Client: The target is KdsC, the bacterial 3-deoxy-D-manno-octulosonate 8-phosphate phosphatase, and the site is a surface of helix, strand and loop residues.

The target sequence is: MEPKIKILFMDVDGTLTDGKIYISNEGEIMKAFNAKDGYGIARLLKDYAIVPVIITGRNSKIVEHRCKEIWITEIYQGVHDKEEKLKEVANSFQCTLEECAYIGDDLNDLGCFEICGFCGCPNDAVDTIKKKSDYICKKDGGDGAVREFIECIILRNGGY

The starting design, a helical minibinder of 63 residues, is: MEFRLYKMIKRYIEKYALKKDQTREEFKKDVEEFLSLSGEYLTEEEKEIFYEVAEEIAEKVKE

Here is the predicted structure of the unmutated complex.
């Protein structure tokens, strides 16, 4: 019997977004997020006692603003070693790695995929990540994949 | 569940509204900004808990 998931770790670019990076001479200018992902994070995860966590290698004030909007307090940006940070955060919540889920789309997520109890990816994730995923979403990054994965986790936990 | 919700709200307010060297008035303004931005995800009962936690924290903020 598999432990219930208590924490969902999420990448941003290519997972919560479609992976496009909008850059000007002054730096990043915008990111586009999906409203269904927002509801899933702000309402569904809260209702089922699953902690949302952002881990990203980039630094973006836009990400901070979005997190405030949708009830994410655990934001880790500028992360070079996502696996190390994930272990640190899980420990701070007194959760085992088997109680952690991860959704990501690219090779810098591999370390986290190897240690988390339940891993998913958007439909447009790179092939290496798809091959290591427990669940491959039907929807693309930034187009509802995270919402789909959230509902998958809740069903896996025996919710609904 | 009420205890878990209380802790989640407290953590949220501490992260996004509580700042060094702010006045109580500035703190309360930031709390209201949250409800204008993200209050749609809270039930009316949850908003009541949110305000109770915010008042509790405000008592620790310098005048």
């Amino acid at each position: 019997m598999e432990p219930k998931i208590k924490i969902l770790f999420m990448d941003v670019d290519g997972t919560l977004t479609d992976g496009k990076i909008y850059i000007s001479n002054e730096g990043e200018i915008m990111k586009a997020f999906n409203a269904k992902d927002g509801y899933g994070i702000a309402r569904l995860l809260k209702d089922y006692a699953i902690v949302p966590v952002i881990i990203t290698g980039r630094n973006s004030k836009i990400v901070e603003h979005r997190c405030k909007e949708i009830w994410i307090t655990e934001i880790y940006q500028g992360v070079h070693d996502k696996e190390e940070k994930l272990k640190e955060v899980a420990n701070s919540f007194q959760c085992t790695l088997e109680e952690c889920a991860y959704i990501g789309d690219d090779l810098n997520d591999l370390g986290c995929f190897e240690i988390c109890g339940f891993c998913g990816c958007p439909n447009d994730a790179v092939d290496t990540i798809k091959k290591k995923s427990d669940y491959i979403c039907k929807k693309d990054g930034g187009d509802g994949a995270v919402r789909e994965f959230i509902e998958c986790i809740i069903l896996r936990n025996g919710g609904y | 569940m009420e205890f878990r919700l209380y802790k989640m709200i407290k953590r949220y307010i501490e992260k996004y509204a509580l700042k060094k060297d702010q006045t109580r008035e500035e703190f309360k303004k930031d709390v209201e900004e949250f409800l204008s931005l993200s209050g749609e995800y809270l039930t009316e009962e949850e908003k009541e808990i949110f305000y109770e936690v915010a008042e509790e924290i405000a008592e620790k903020v310098k005048e």

Consultant: All structures and binding changes here are computed, not measured. Each mutant is made from, and compared with, the best design so far.

Client: In the binder's third helix, Phe50 rests against target Trp71. Does F50Y leave binding unchanged?

Consultant: No, predicted binding goes up sharply, and F50Y is carried forward. Tyr50 still meets Trp71, while binder Phe34 loses that contact and binder Tyr16 loses target Thr73. A ring with a polar tip may suit this spot, but the contacts don't explain the gain.

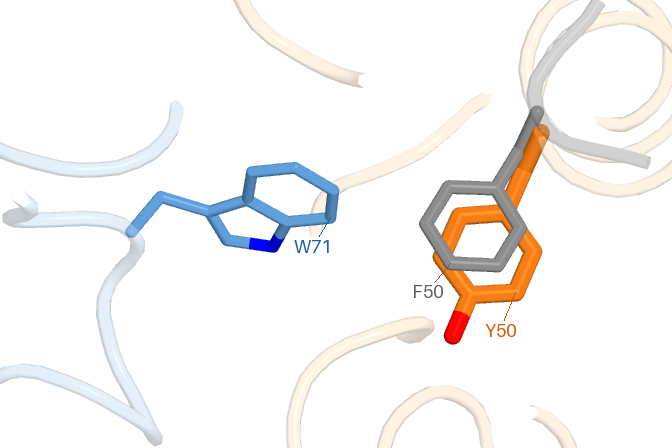
F50Y beside target Trp71, with the old side chain gray, the new one orange and target residues blue. The close-ups each come from a single predicted structure, whose polar contacts are dashed; the text goes by what most predictions agree on, which may be fewer bonds.

Client: In the same helix, Glu46 forms salt bridges with target Arg43 and Lys46. Does E46Q lose or gain affinity?

Consultant: It loses predicted affinity. Gln46 hydrogen-bonds to target Asp47, which probably cannot make up for the missing charge pairing. Binder Met8 and Ile9 also lose contact with target Trp71.

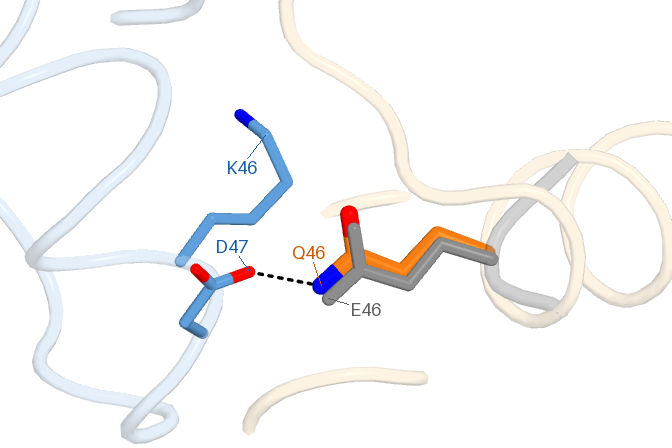
E46Q with target Lys46 and Asp47, the old binder overlaid on the new pose.

Client: Leu42, in a binder loop, touches target Trp71. What does L42F do to binding?

Consultant: Predicted binding becomes much weaker. No reliable bound arrangement emerges, so I can only suspect that the ring fits poorly where leucine sat.

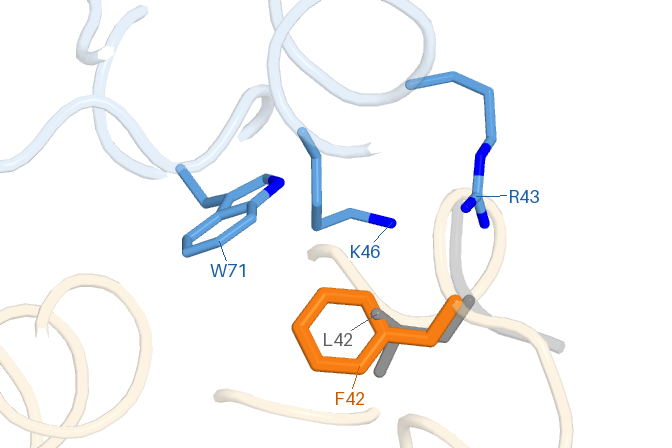
L42F with target Arg43, Lys46 and Trp71.

Client: Would L42Y, replacing the same leucine against target Trp71, be a step backward?

Consultant: Yes, modelled binding worsens greatly. The binder's placement is again uncertain, so adding a hydroxyl apparently does not help a ring fit here.

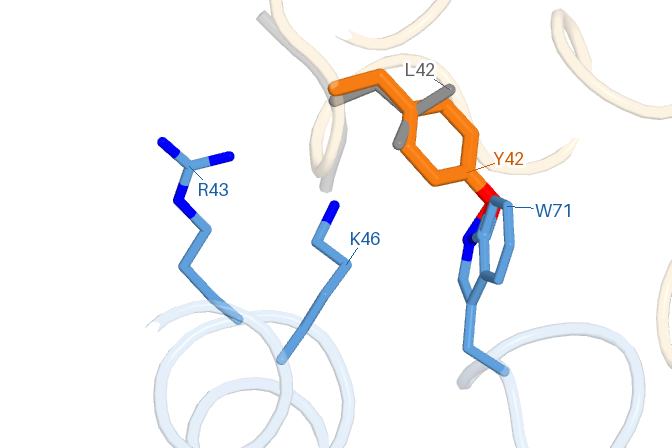
L42Y with target Arg43, Lys46 and Trp71.

Client: Tyr6, in the binder's first helix, has no lasting contact with the target. Is Y6R predicted to be the better binder?

Consultant: No, it is predicted to be comparable, and Tyr6 stays. Arginine doesn't engage the target either, which is probably why the swap matters little.

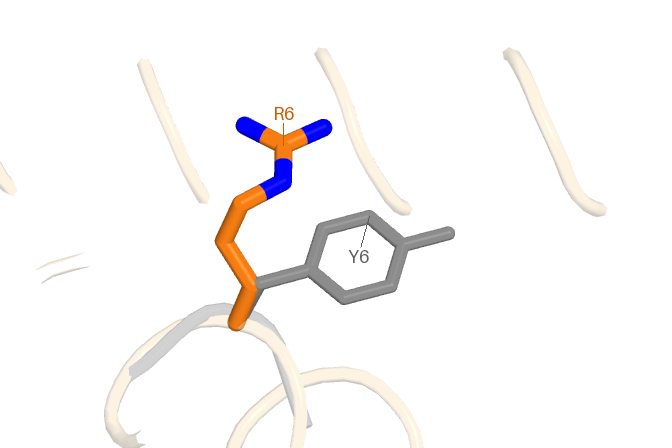
Y6R, with no target residue near enough to draw.

Client: Further along that helix, Tyr16 leans on target Lys68 and hydrogen-bonds to the backbones of Lys68 and Ile72. Does Y16W leave binding unchanged?

Consultant: No, predicted binding goes up, and Y16W is kept. Trp16 retains the Ile72 hydrogen bond and lies across target Glu64, Lys68 and Ile75. Binder Arg11 gains target Phe93, while binder Lys15 loses Ile75. The broader ring plausibly covers this patch more fully.

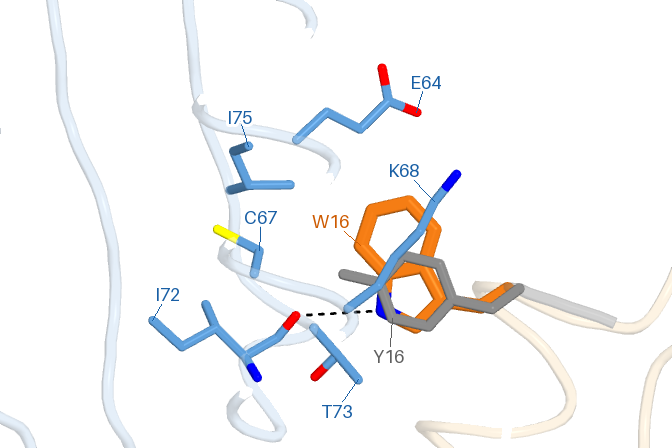
Y16W among target Glu64, Lys68, Ile72 and Ile75.

Client: In the binder's second helix, Leu37 touches target His65, Lys68 and Glu69. Binder Tyr41 contacts target Gly38, Tyr39, Ala42, Ile70 and Trp71, and its backbone hydrogen-bonds to Arg43. Does L37V+Y41R lose or gain affinity?

Consultant: It loses a great deal of predicted affinity. Val37 makes no stable contact, and Arg41 keeps only Ala42, Trp71 and the backbone bond. Lost packing is a likely cause, though this mutant can't apportion it between the mutations.

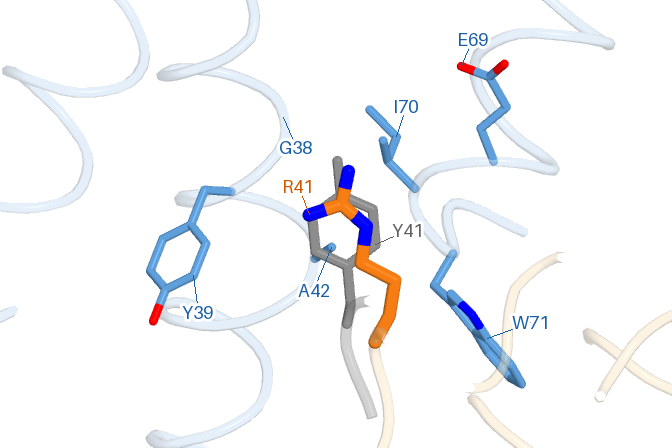
Y41R with target Gly38, Tyr39, Ala42, Ile70 and Trp71.

Client: Phe34, also in the second helix, now sits against target Lys68. What consequence does F34A have?

Consultant: Computed binding becomes stronger, so F34A is carried forward. Ala34 only grazes Lys68, while binder Trp16 gains contact with target Cys67. Removing the bulky ring may let that tryptophan settle better.

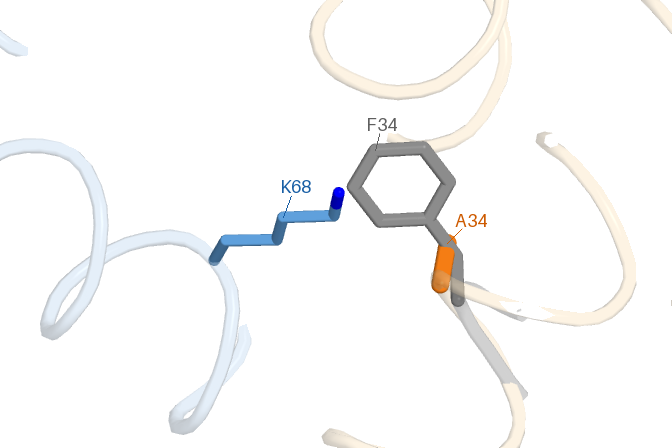
F34A beside target Lys68.

Client: Arg11, in the binder's first helix, makes a salt bridge with target Glu74. Would R11K be a step backward?

Consultant: No, the prediction is more like standing still, and Arg11 remains. Lysine preserves the bridge and touches target Thr73, suggesting that either positive side chain serves.

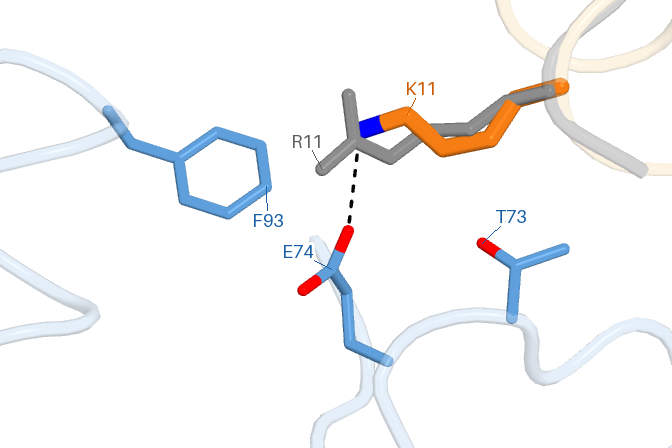
R11K with target Thr73, Glu74 and Phe93.

Client: Binder Leu42 still touches target Trp71. With Trp16 and Ala34 in place, is L42F predicted to be the better binder?

Consultant: No, it is predicted to be far worse. Phe42 does reach Trp71, but binder Ser38 and Tyr41 lose their hold on it. The ring seems to crowd its neighbors off the tryptophan.

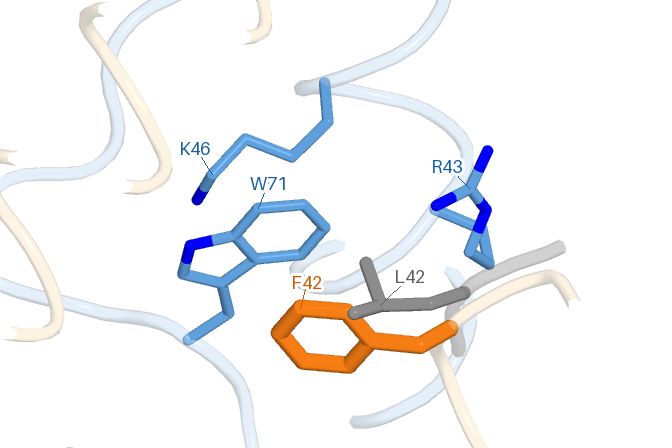
L42F in the updated design, with target Arg43, Lys46 and Trp71.

Client: Tyr12, in the binder's first helix, contacts target Lys68, Trp71 and Thr73 and hydrogen-bonds to the Lys68 backbone. Does Y12W leave binding unchanged?

Consultant: No, predicted binding drops steeply. Trp12 keeps those interactions except with Thr73, and binder Ile9 loses Trp71. The larger ring may disturb a snug fit.

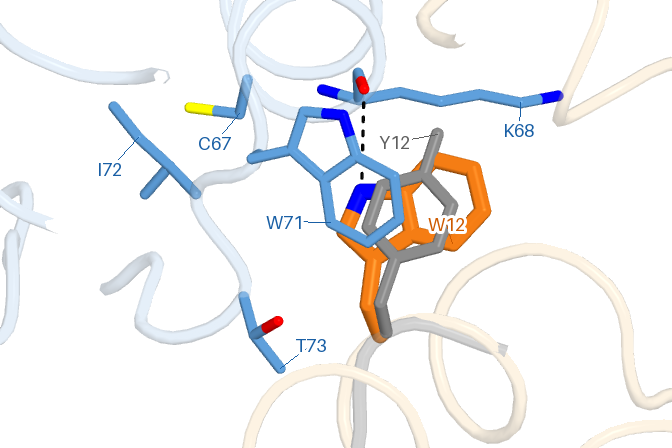
Y12W among target Lys68, Trp71 and Thr73.

Client: Binder Met8, in the first helix, touches target Lys46, while binder Glu40, in the second, has no consistent partner. Does M8W+E40K lose or gain affinity?

Consultant: It gains predicted affinity, and both mutations are kept. Trp8 spans target Lys46, Pro52 and Trp71, and Lys40 lies against target Glu69 in a salt bridge. Wider packing, charge pairing or both could be responsible.

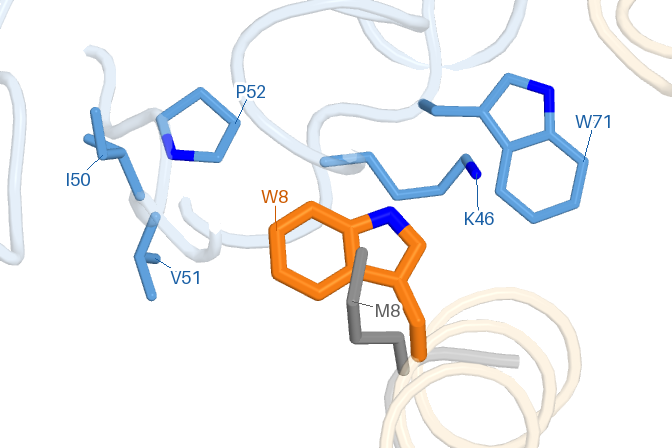
M8W with target Lys46, Pro52 and Trp71.

Client: Y12H+K40G replaces that bridging lysine and the tyrosine resting on target Lys68, Trp71 and Thr73. What happens to binding?

Consultant: It is expected to weaken. His12 keeps the bond to the Lys68 backbone but packs only against Trp71, and Gly40 gives up Glu69. Either loss could account for the decline.

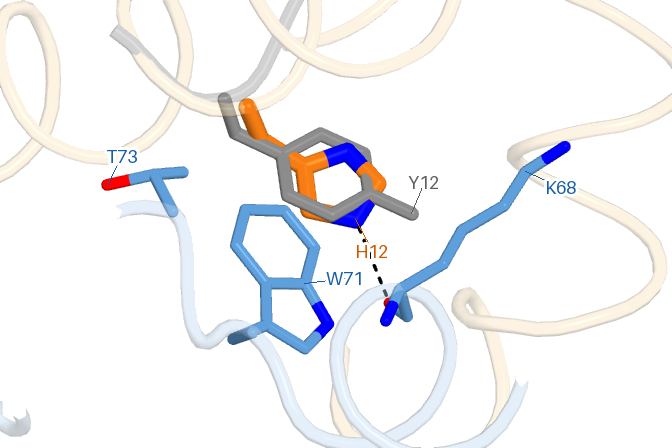
Y12H with target Lys68, Trp71 and Thr73.

Client: Binder Tyr41 still covers target Gly38, Tyr39, Ala42, Ile70 and Trp71. Would Y41M be a step backward?

Consultant: Yes, predicted binding worsens. Methionine keeps the backbone bond to target Arg43 but, like arginine earlier, misses Gly38, Tyr39 and Ile70. Binder Lys40 also loses its salt bridge. A slender chain probably cannot cover this surface as a ring does.

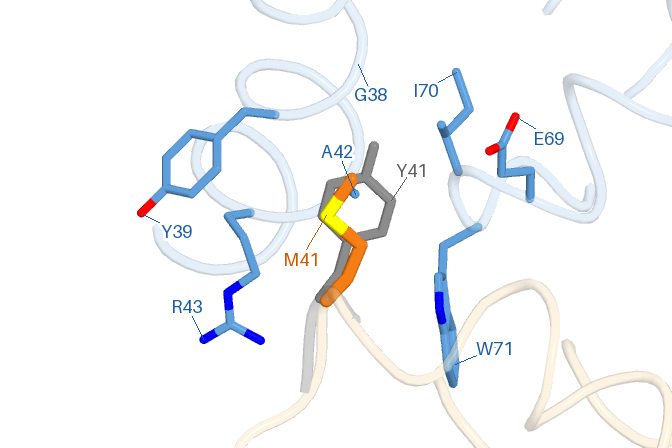
Y41M with target Gly38, Tyr39, Ala42, Arg43, Ile70 and Trp71.

Client: Ser38, in the binder's second helix, nestles against target Glu69 and Trp71, and its backbone hydrogen-bonds to that tryptophan. Is S38N predicted to be the better binder?

Consultant: No, it is predicted to be much worse. Asn38 touches Trp71 but loses the hydrogen bond and Glu69, and binder Tyr50 comes away from Trp71. There may be room here for only a small side chain.

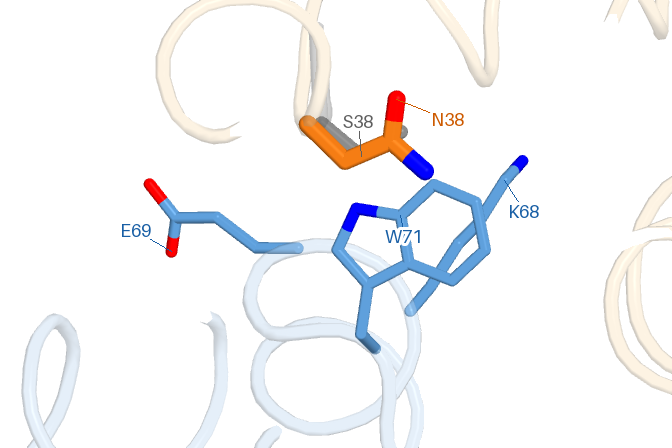
S38N with target Lys68, Glu69 and Trp71.

Client: Binder Trp16 lies across target Glu64, Cys67, Lys68 and Ile75 and bonds to the Ile72 backbone, while binder Tyr50 meets target Trp71. Does W16G+Y50M leave binding unchanged?

Consultant: No, modelled binding falls a long way, and the complex is too uncertain to read contacts from. Removing both rings probably costs packing, and glycine may loosen the helix, but these effects can't be separated.

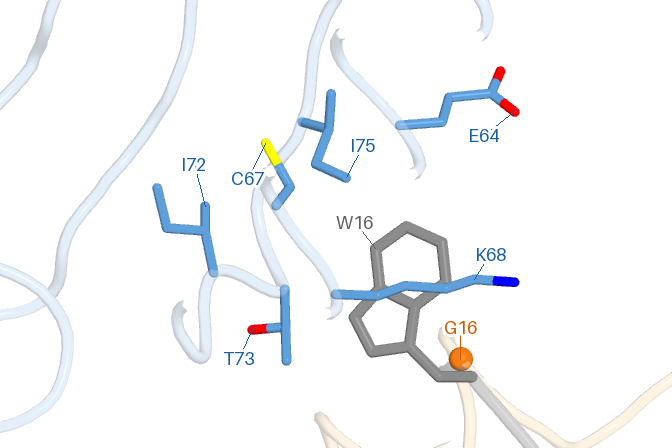
W16G with target Glu64, Cys67, Lys68, Ile72 and Ile75.

Client: Ser36, in the binder's second helix, makes no persistent target contact. Does S36G lose or gain affinity?

Consultant: Neither, according to the prediction, so Ser36 stays. Glycine has no regular partner either, which suggests the position contributes little to the interface.

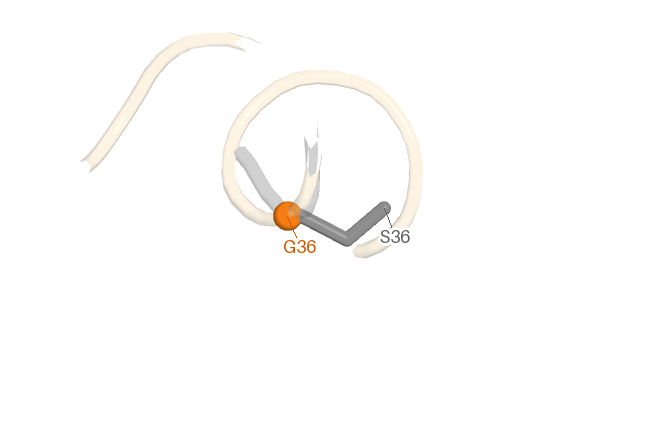
S36G, with no target residue near enough to draw.

Client: Which design ranks best overall?

Consultant: The one carrying M8W+Y16W+F34A+E40K+F50Y. It is predicted to bind far better than the start, with a confidently modelled interface.

Its sequence is: MEFRLYKWIKRYIEKWALKKDQTREEFKKDVEEALSLSGKYLTEEEKEIYYEVAEEIAEKVKE

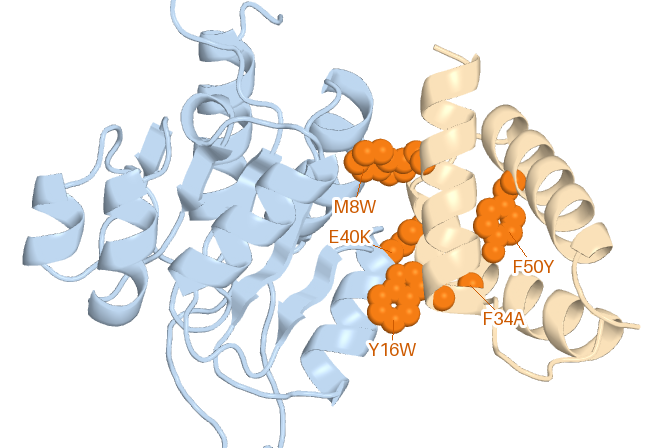
The whole final complex, with the target pale blue, the binder pale orange and the side chains that differ from the start as orange spheres.

Client: What does this target want from a binder?

Consultant: The predictions favor a close fit around target Trp71, supplied by binder Trp8, Ile9, Tyr12, Ser38, Tyr41, Leu42 and Tyr50. Within that group they prefer a small serine at 38, leucine at 42 and tyrosine at 12, 41 and 50. Beside it, they favor a broad tryptophan at binder position 16, reaching from target Glu64 to Ile75, with alanine over phenylalanine at binder position 34.

They also favor complementary charges: glutamate at binder position 46 for target Arg43 and Lys46, and arginine or lysine at binder position 11 for target Glu74. Binder Lys40 pairs with target Glu69, though its predicted benefit appears only together with Trp8. Binder positions 6 and 36 tolerate the mutations tried.

On the binder, the predictions argue against aromatic rings at 42, enlarging 12 or 38, trading the ring at 41 for a flexible chain, and neutralizing 46.